Researcher: The target is a DUF6894 domain-containing protein from Mesorhizobium alhagi, possibly just one domain of it: MPRYFYDLESNGQIVLDKEGLDLAGIDAARDEAIDALTTMFPELVADTDRRALAANVRGETGSLLFKVFLTIEVIRAH
The starting binder is an antibody Fv, numbered sequentially along each chain: VH: DVQLQESGPGLVKPSQSLSLTCTVTGYSDLIGAFYNWIRQFPGNKLEWMGYINDEGRTYYNPSLKSRISITRDTSKNQFFLQLNSVTTEDTATYYCAINYLNRYYWGQGTLVTVSA VL: DIVLTQSPTIMSVSPGEKVTLTCSASSSIRSNFLYWYQQKPGSSPKVWIYSASKLASGVPARFSGSGSGTSYSLTISSMEAEDAASYFCLQSEGRSKTFGGGTKLELK

The predicted pose of the binder on its target:
């Protein structure tokens, strides 16, 4: 099974995924990125009006395959 | 690979405070990570105690909120549990755990006995 | 707080039999916040199934998870000796996390 690496990026900082995950293919890698972000995001943003996270998904060669962005922004009316 | 190790005294007297350290190796200062304490009572019941997140915000089990404090020292890659005013009912195996990107890393656990 | 009820508390199963463990929630849970843990004596709990149906790394294909809302299950298609353990469900929706009481699965 191919291995995919999920580097997390927030506020100009990036943490490289040294572990990776074996998945059936790029569609499974996309679904896993979305699942992981949507599972962790509610608790990360519960007390904030703005948070943005990106998962930078890399293949075995180290090349970037795709990015998933998840962003919340609460715009307050006067 | 991420590894966690609990440390602290195995015996605490009633009415005193229980203090534990979790030392983390393999990763440091993860974006979007949650640093948890969980305990397992005699009889195997598991209870989530609380966590501190990557931004230093804490969330506690309501049953413990008046007695519990969780803190981090990012420079030492450690996080800590303090549970005040313990009774014999706080006797349990205490685990530290990190969840990050649907990955879950648990320590091996440390038994803390509360006894006079 | 969401209460998770697991039944039965103890189950004895012969090798090769199908096993179904259940976890019932007092109110609806989004399935991506439902987990199953396996714990063997002397060891810490290990995540076995995440997002209700996804197998953690290294989990044998004979395991599966299903369910939604208030009803979730873990299934073993054919019981093996190494599957004897305690199994716990966990809900992690919101800030309050709760474990089920567990099911001890024994080999008959």
How does it sit?

Modeller: The structures and binding effects here are model predictions, so experiments might show something different. Heavy-chain CDR-H1 lies against the target's strands from Leu8 to Val15, CDR-H2 meets its Glu43, Asp47 and Arg51, and CDR-H3 reaches its Asp17, Glu19 and Asp35. The light chain runs along the target's helical surface around Glu32 and Thr39.

Researcher: Does the first candidate, heavy-chain Arg103His in CDR-H3, damage the interface?

Modeller: Yes, predicted binding suffers. Arginine forms a salt bridge with Asp17 in a target loop. The shorter, mostly neutral histidine hydrogen-bonds there instead and rests against target Glu19 and Gly20. Neighbouring heavy-chain Asn102 loses its contacts with target Asp35 and Ala36, which may contribute to the cost.

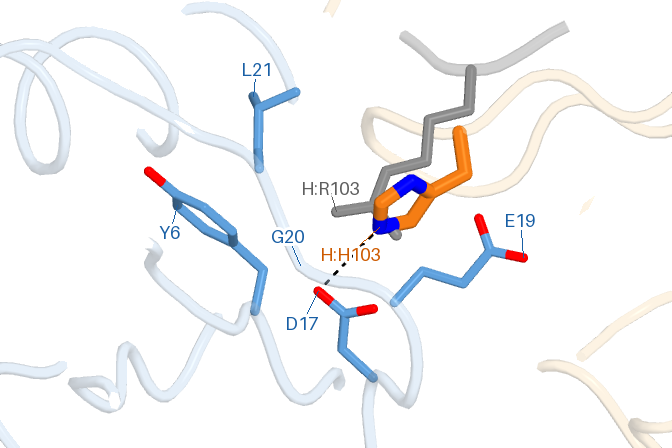
Heavy-chain Arg103His near target Asp17, Glu19 and Gly20, with the old side chain gray, the new one orange and target residues blue. Only one of the repeated predictions is pictured each time, with dashes for its possible hydrogen bonds; the text goes by what most predictions agree on, which may be fewer bonds.

Researcher: Evaluate the effect on affinity of heavy-chain Tyr100Ile with Arg103Glu, both in CDR-H3.

Modeller: Predicted affinity falls sharply. Tyr100 packs against target Leu8 in the baseline, but this candidate has no reliable placement, so its contacts are unknown. Glutamate could be repelled by target Asp17 and Glu19, though losing the aromatic ring may also matter.

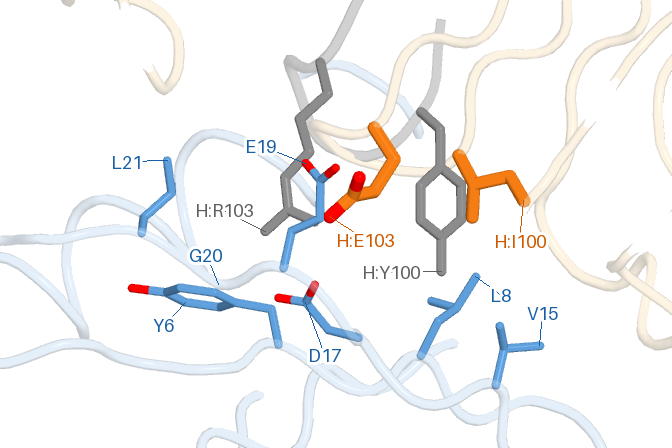
Heavy-chain Tyr100Ile and Arg103Glu near target Leu8, Asp17 and Glu19.

Researcher: Predict what the light-chain framework mutation Tyr50Asn does to complex formation.

Modeller: It is predicted to be essentially unaffected, so the baseline stays. Tyrosine lies against target Glu32 and hydrogen-bonds to it, while the smaller asparagine makes no lasting contact. Light-chain Ser51 also loses its hydrogen bond to target Asp35, so both interactions appear dispensable here.

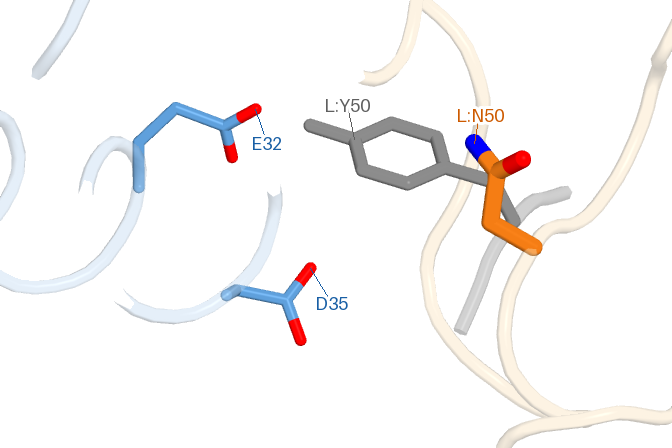
Light-chain Tyr50Asn beside target Glu32 and Asp35.

Researcher: Do heavy-chain Arg57Leu in CDR-H2 and Asn102Val in CDR-H3 harm the interface?

Modeller: Yes, binding is expected to weaken. Arg57 hydrogen-bonds to the backbone of target Asp47, whereas leucine only grazes target Ala46. Valine at 102 rests against target Glu32 but gives up asparagine's hydrogen bond to target Asp35. Both mutations put hydrocarbon against a polar surface, a plausible cost that I cannot divide between them.

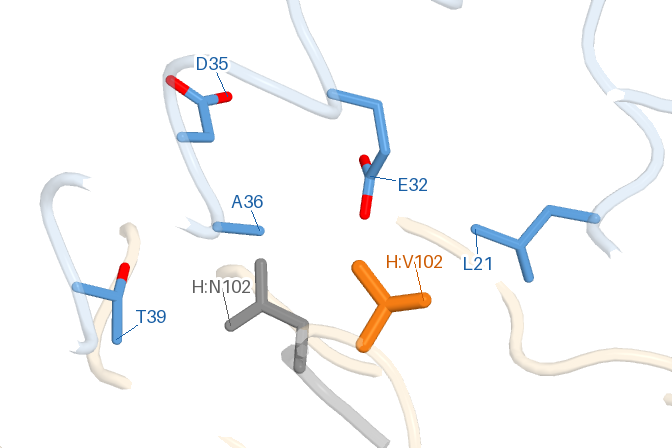
Heavy-chain Asn102Val near target Glu32, Asp35 and Ala36.

Researcher: How does heavy-chain Tyr51Arg, in CDR-H2, affect affinity?

Modeller: There is no discernible predicted effect, and it is not kept. A salt bridge to target Glu43 replaces tyrosine's hydrogen bond and packing there. Heavy-chain Leu101 and Asn102 gain contacts, while heavy-chain Tyr59 loses its hydrogen bond to target Asp47. The exchanges seem to balance.

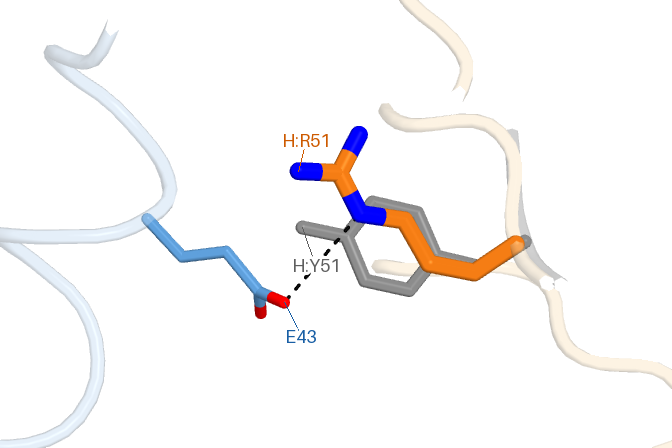
Heavy-chain Tyr51Arg beside target Glu43.

Researcher: What happens to complex formation with light-chain Phe33Met, in CDR-L1?

Modeller: It is predicted to stay about the same, so phenylalanine remains. Both hydrophobic side chains pack against Thr39 on the target's helix, which suggests this contact does not need a ring.

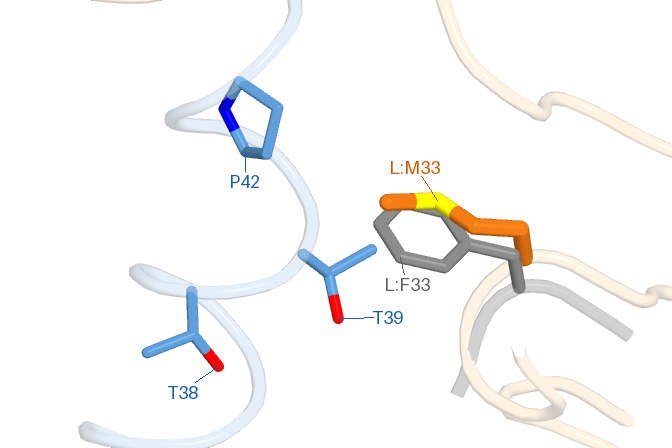
Light-chain Phe33Met near target Thr38, Thr39 and Pro42.

Researcher: Is the interface damaged by heavy-chain Tyr27Phe in CDR-H1 together with Arg103Tyr?

Modeller: Yes, predicted binding suffers. Phenylalanine lacks the hydroxyl that lets Tyr27 hydrogen-bond to the backbone of target Lys18, and tyrosine cannot reproduce Arg103's salt bridge with target Asp17. The candidate's position on the target is uncertain, so these are only possible causes.

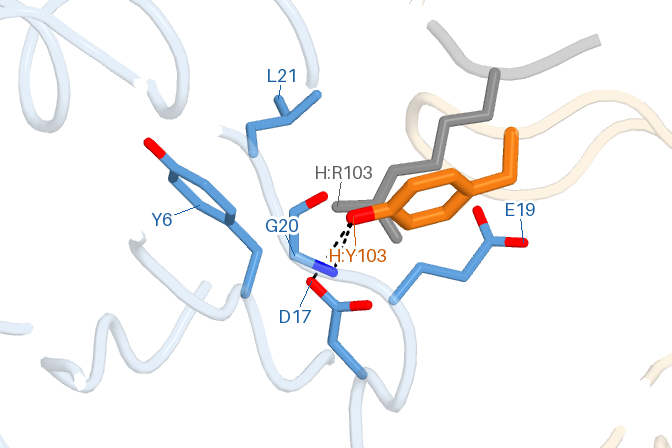
Heavy-chain Arg103Tyr near target Asp17, Glu19 and Gly20.

Researcher: Evaluate light-chain Tyr35Ile, in CDR-L1, for affinity.

Modeller: Predicted affinity increases, and this becomes the baseline. Tyrosine only brushes target Thr39, and isoleucine has no consistent target contact. Heavy-chain Leu101 now packs against target Met40. The smaller side chain may let CDR-H3 settle differently, but the contacts do not establish that.

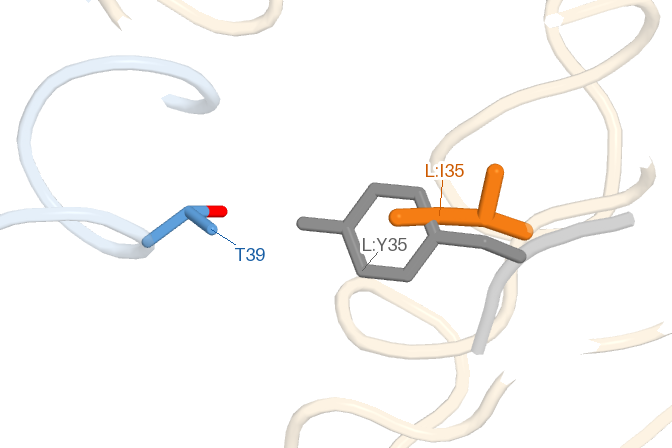
Light-chain Tyr35Ile near target Thr39.

Researcher: Predict the outcome of heavy-chain Tyr51His with light-chain Gly94Ser, in CDR-L3.

Modeller: Complex formation is predicted to be favoured, and both join the baseline. Histidine keeps the hydrogen bond and packing with target Glu43 using a smaller ring. Glycine skims that glutamate, while serine makes no regular contact. Heavy-chain Glu55, Leu101 and Asn102 gain contacts with target Arg51, Ala36 and Glu32 respectively, and heavy-chain Tyr59 lets go of target Asp47. Neither mutation can be credited alone.

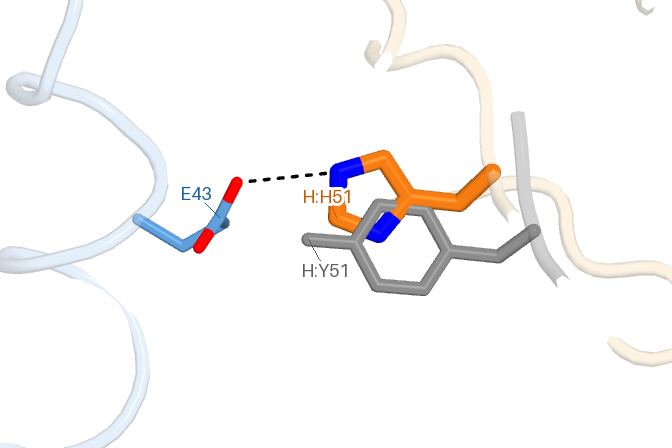
Heavy-chain Tyr51His beside target Glu43.

Researcher: Does heavy-chain Arg103Tyr by itself damage the interface?

Modeller: No, predicted binding holds, though the baseline keeps arginine. In place of the salt bridge, tyrosine hydrogen-bonds to target Asp17 and the Gly20 backbone, and lies along that loop as far as Leu21. Broader contact seems to compensate for the charge. This casts suspicion on heavy-chain Tyr27Phe in the earlier pair, although the baseline has changed since.

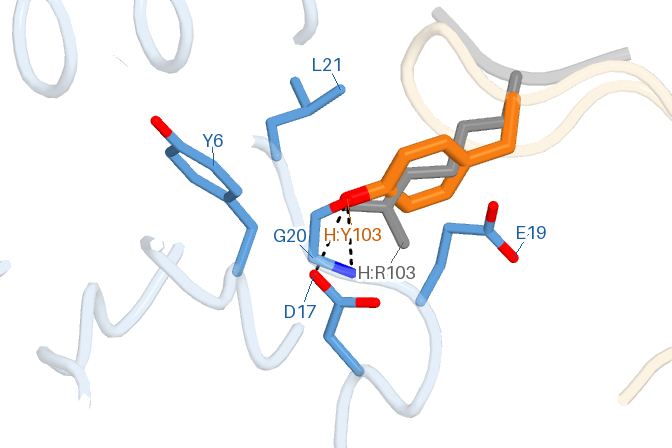
Heavy-chain Arg103Tyr with target Asp17, Glu19, Gly20 and Leu21.

Researcher: What is the effect on affinity of heavy-chain Tyr59Arg, in CDR-H2?

Modeller: Predicted affinity decreases. Tyrosine is now at the fringe of target Glu43, and arginine forms a salt bridge with it. However, heavy-chain His51 loses its hydrogen bond to that glutamate, and heavy-chain Leu101 and Asn102 lose contacts with target Ala36 and Glu32. Arginine may be competing for an acid that already has partners.

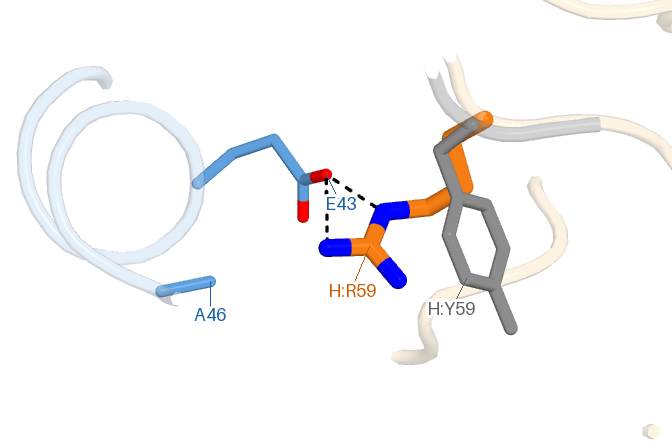
Heavy-chain Tyr59Arg near target Glu43 and Ala46.

Researcher: Predict complex formation with heavy-chain Gly32Ile in CDR-H1 and Glu55Arg in CDR-H2.

Modeller: It is predicted to be strongly disfavoured. Gly32 makes only glancing contact. Isoleucine packs against target Leu8, Ser10 and Leu44, but heavy-chain Ile31 loses its hold on target Leu8 through Ser10, which suggests crowding. Arginine at 55 hydrogen-bonds to target Thr48, yet replaces a salt bridge to target Arg51 with a nearby like charge. Either change could be costly.

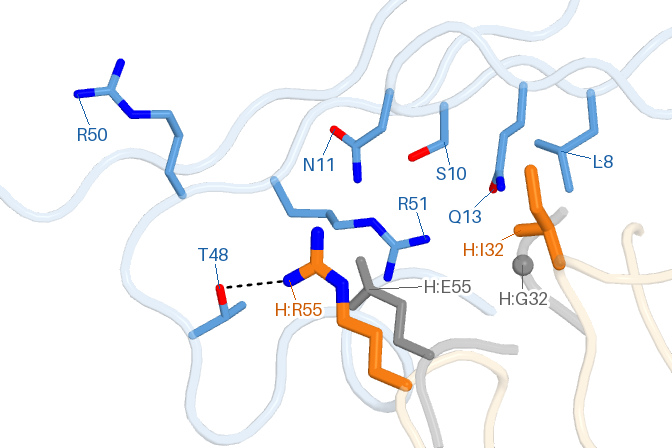
Heavy-chain Gly32Ile and Glu55Arg near target Leu8, Ser10, Thr48 and Arg51.

Researcher: Does heavy-chain Leu101Lys in CDR-H3, with light-chain Ser92Gly in CDR-L3, hurt the interface?

Modeller: No, predicted binding benefits, and both enter the baseline. Leucine packs against target Leu8, Ala36 and Met40. Lysine keeps only Leu8 among these, but adds a salt bridge to target Asp17 and a hydrogen bond to the target's Tyr6 backbone. Its hydrocarbon stem and charged tip seem suited to this mixed surface, even though light-chain Lys97 loses its salt bridge to target Glu43. Neither residue at light-chain 92 contacts the target steadily, but an indirect contribution is possible.

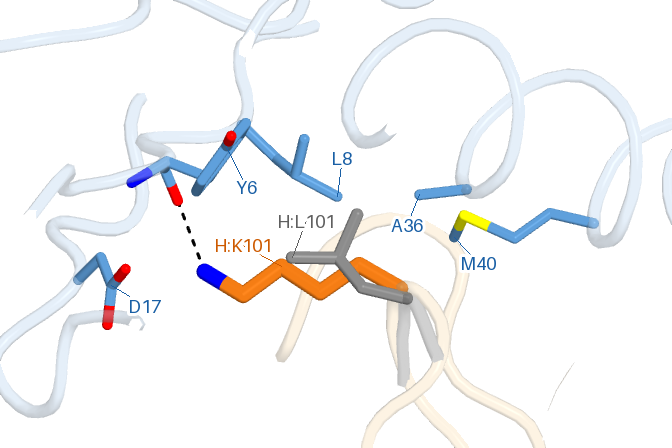
Heavy-chain Leu101Lys among target Tyr6, Leu8, Asp17, Ala36 and Met40.

Researcher: Evaluate light-chain Asn32Tyr in CDR-L1 with Ser57Tyr in CDR-L2.

Modeller: Predicted affinity drops steeply. Asn32 hydrogen-bonds to target Thr39, and Ser57 just reaches target Leu21. The rings may be too bulky for these places, but no dependable bound arrangement emerges to show whether either clashes.

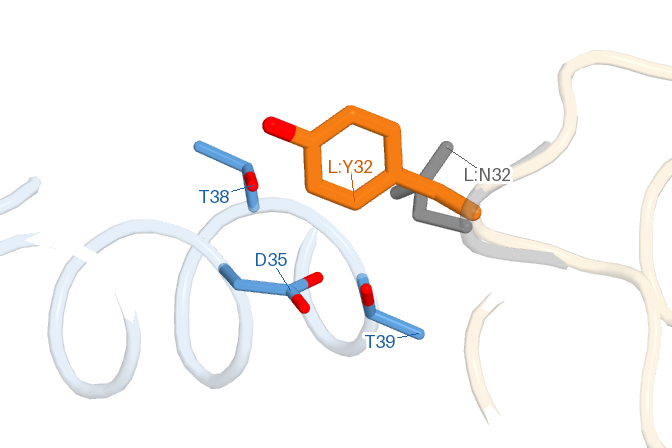
Light-chain Asn32Tyr, laid onto the earlier design's pose, near target Asp35, Thr38 and Thr39.

Researcher: What do heavy-chain Ala33Val in CDR-H1 and light-chain Ser51Gly in CDR-L2 do to complex formation?

Modeller: They are predicted to disfavour it strongly. Alanine's faint contact with target Met40 disappears, as does serine's hydrogen bond to target Asp35. Heavy-chain Tyr27 and Ile31 also lose packing against target Val15 and Ile14 respectively. That hydrogen bond was lost harmlessly with light-chain Tyr50Asn, so a disturbed CDR-H1 is a plausible cause, though neither mutation is isolated.

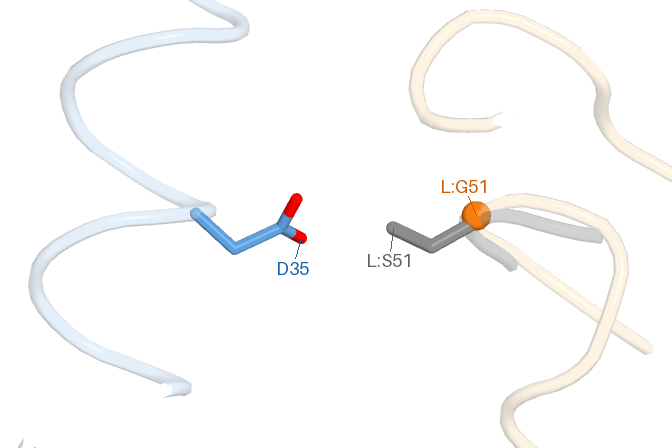
Light-chain Ser51Gly beside target Asp35.

Researcher: Do heavy-chain Tyr27Asp and light-chain Ser51Thr damage the interface?

Modeller: Yes, binding is expected to suffer. Tyr27 packs against target Val15 and hydrogen-bonds to the backbone of target Leu16 and Lys18. Aspartate trades these for a salt bridge to Lys18. Threonine fails to keep serine's bond to target Asp35, and light-chain Asn32 loses its bond to target Thr39. The new charge pair apparently cannot offset the combined losses.

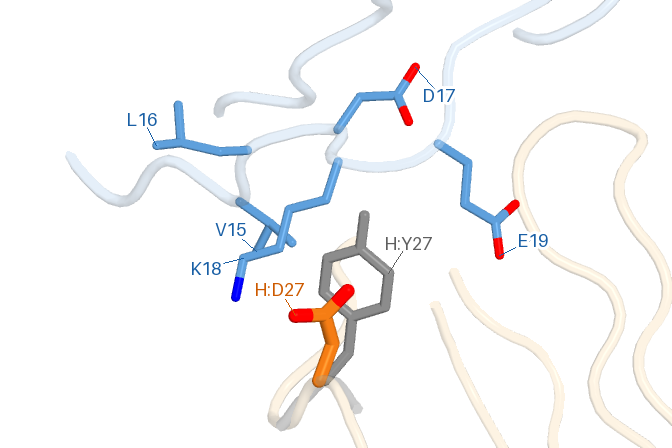
Heavy-chain Tyr27Asp near target Val15, Leu16 and Lys18.

Researcher: Which design comes out best, and what does this target want?

Modeller: The best carries heavy-chain Tyr51His and Leu101Lys with light-chain Tyr35Ile, Ser92Gly and Gly94Ser. It is predicted to bind far better than the start, with a confidently modelled interface: VH: DVQLQESGPGLVKPSQSLSLTCTVTGYSDLIGAFYNWIRQFPGNKLEWMGHINDEGRTYYNPSLKSRISITRDTSKNQFFLQLNSVTTEDTATYYCAINYKNRYYWGQGTLVTVSA VL: DIVLTQSPTIMSVSPGEKVTLTCSASSSIRSNFLIWYQQKPGSSPKVWIYSASKLASGVPARFSGSGSGTSYSLTISSMEAEDAASYFCLQGESRSKTFGGGTKLELK

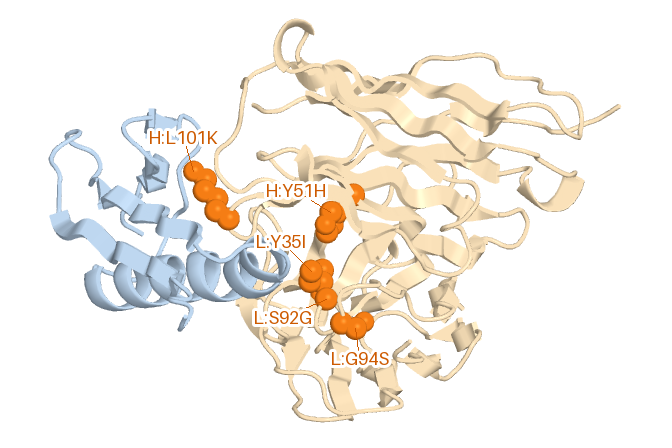
The final complex, with the target pale blue, the binder pale orange and side chains that differ from the start as orange spheres.

Modeller: The predictions favour positive and hydrogen-bonding side chains across this largely acidic surface. Heavy-chain Lys101 and Arg103 meet target Asp17, with tyrosine also tolerated at 103. Heavy-chain Asn102 and light-chain Lys54 meet target Asp35, while heavy-chain His51 and light-chain Arg95 meet target Glu43. Target Arg51 takes the opposite charge, from heavy-chain Asp54 and Glu55.

The target's strands are covered by hydrophobic heavy-chain Ile31 and aromatic Tyr100, alongside heavy-chain Tyr27 with its backbone hydrogen bonds. Light-chain 35 does better with isoleucine than tyrosine, and light-chain 33 and 50 allow some variation.

Mostly on the evidence of paired mutations, the predictions argue against extra bulk at heavy-chain 32 and 33 or light-chain 32 and 57, against stripping polar groups from heavy-chain 57 and 102, and against placing like charges together. They also disfavour a new salt bridge that comes at the expense of existing contacts.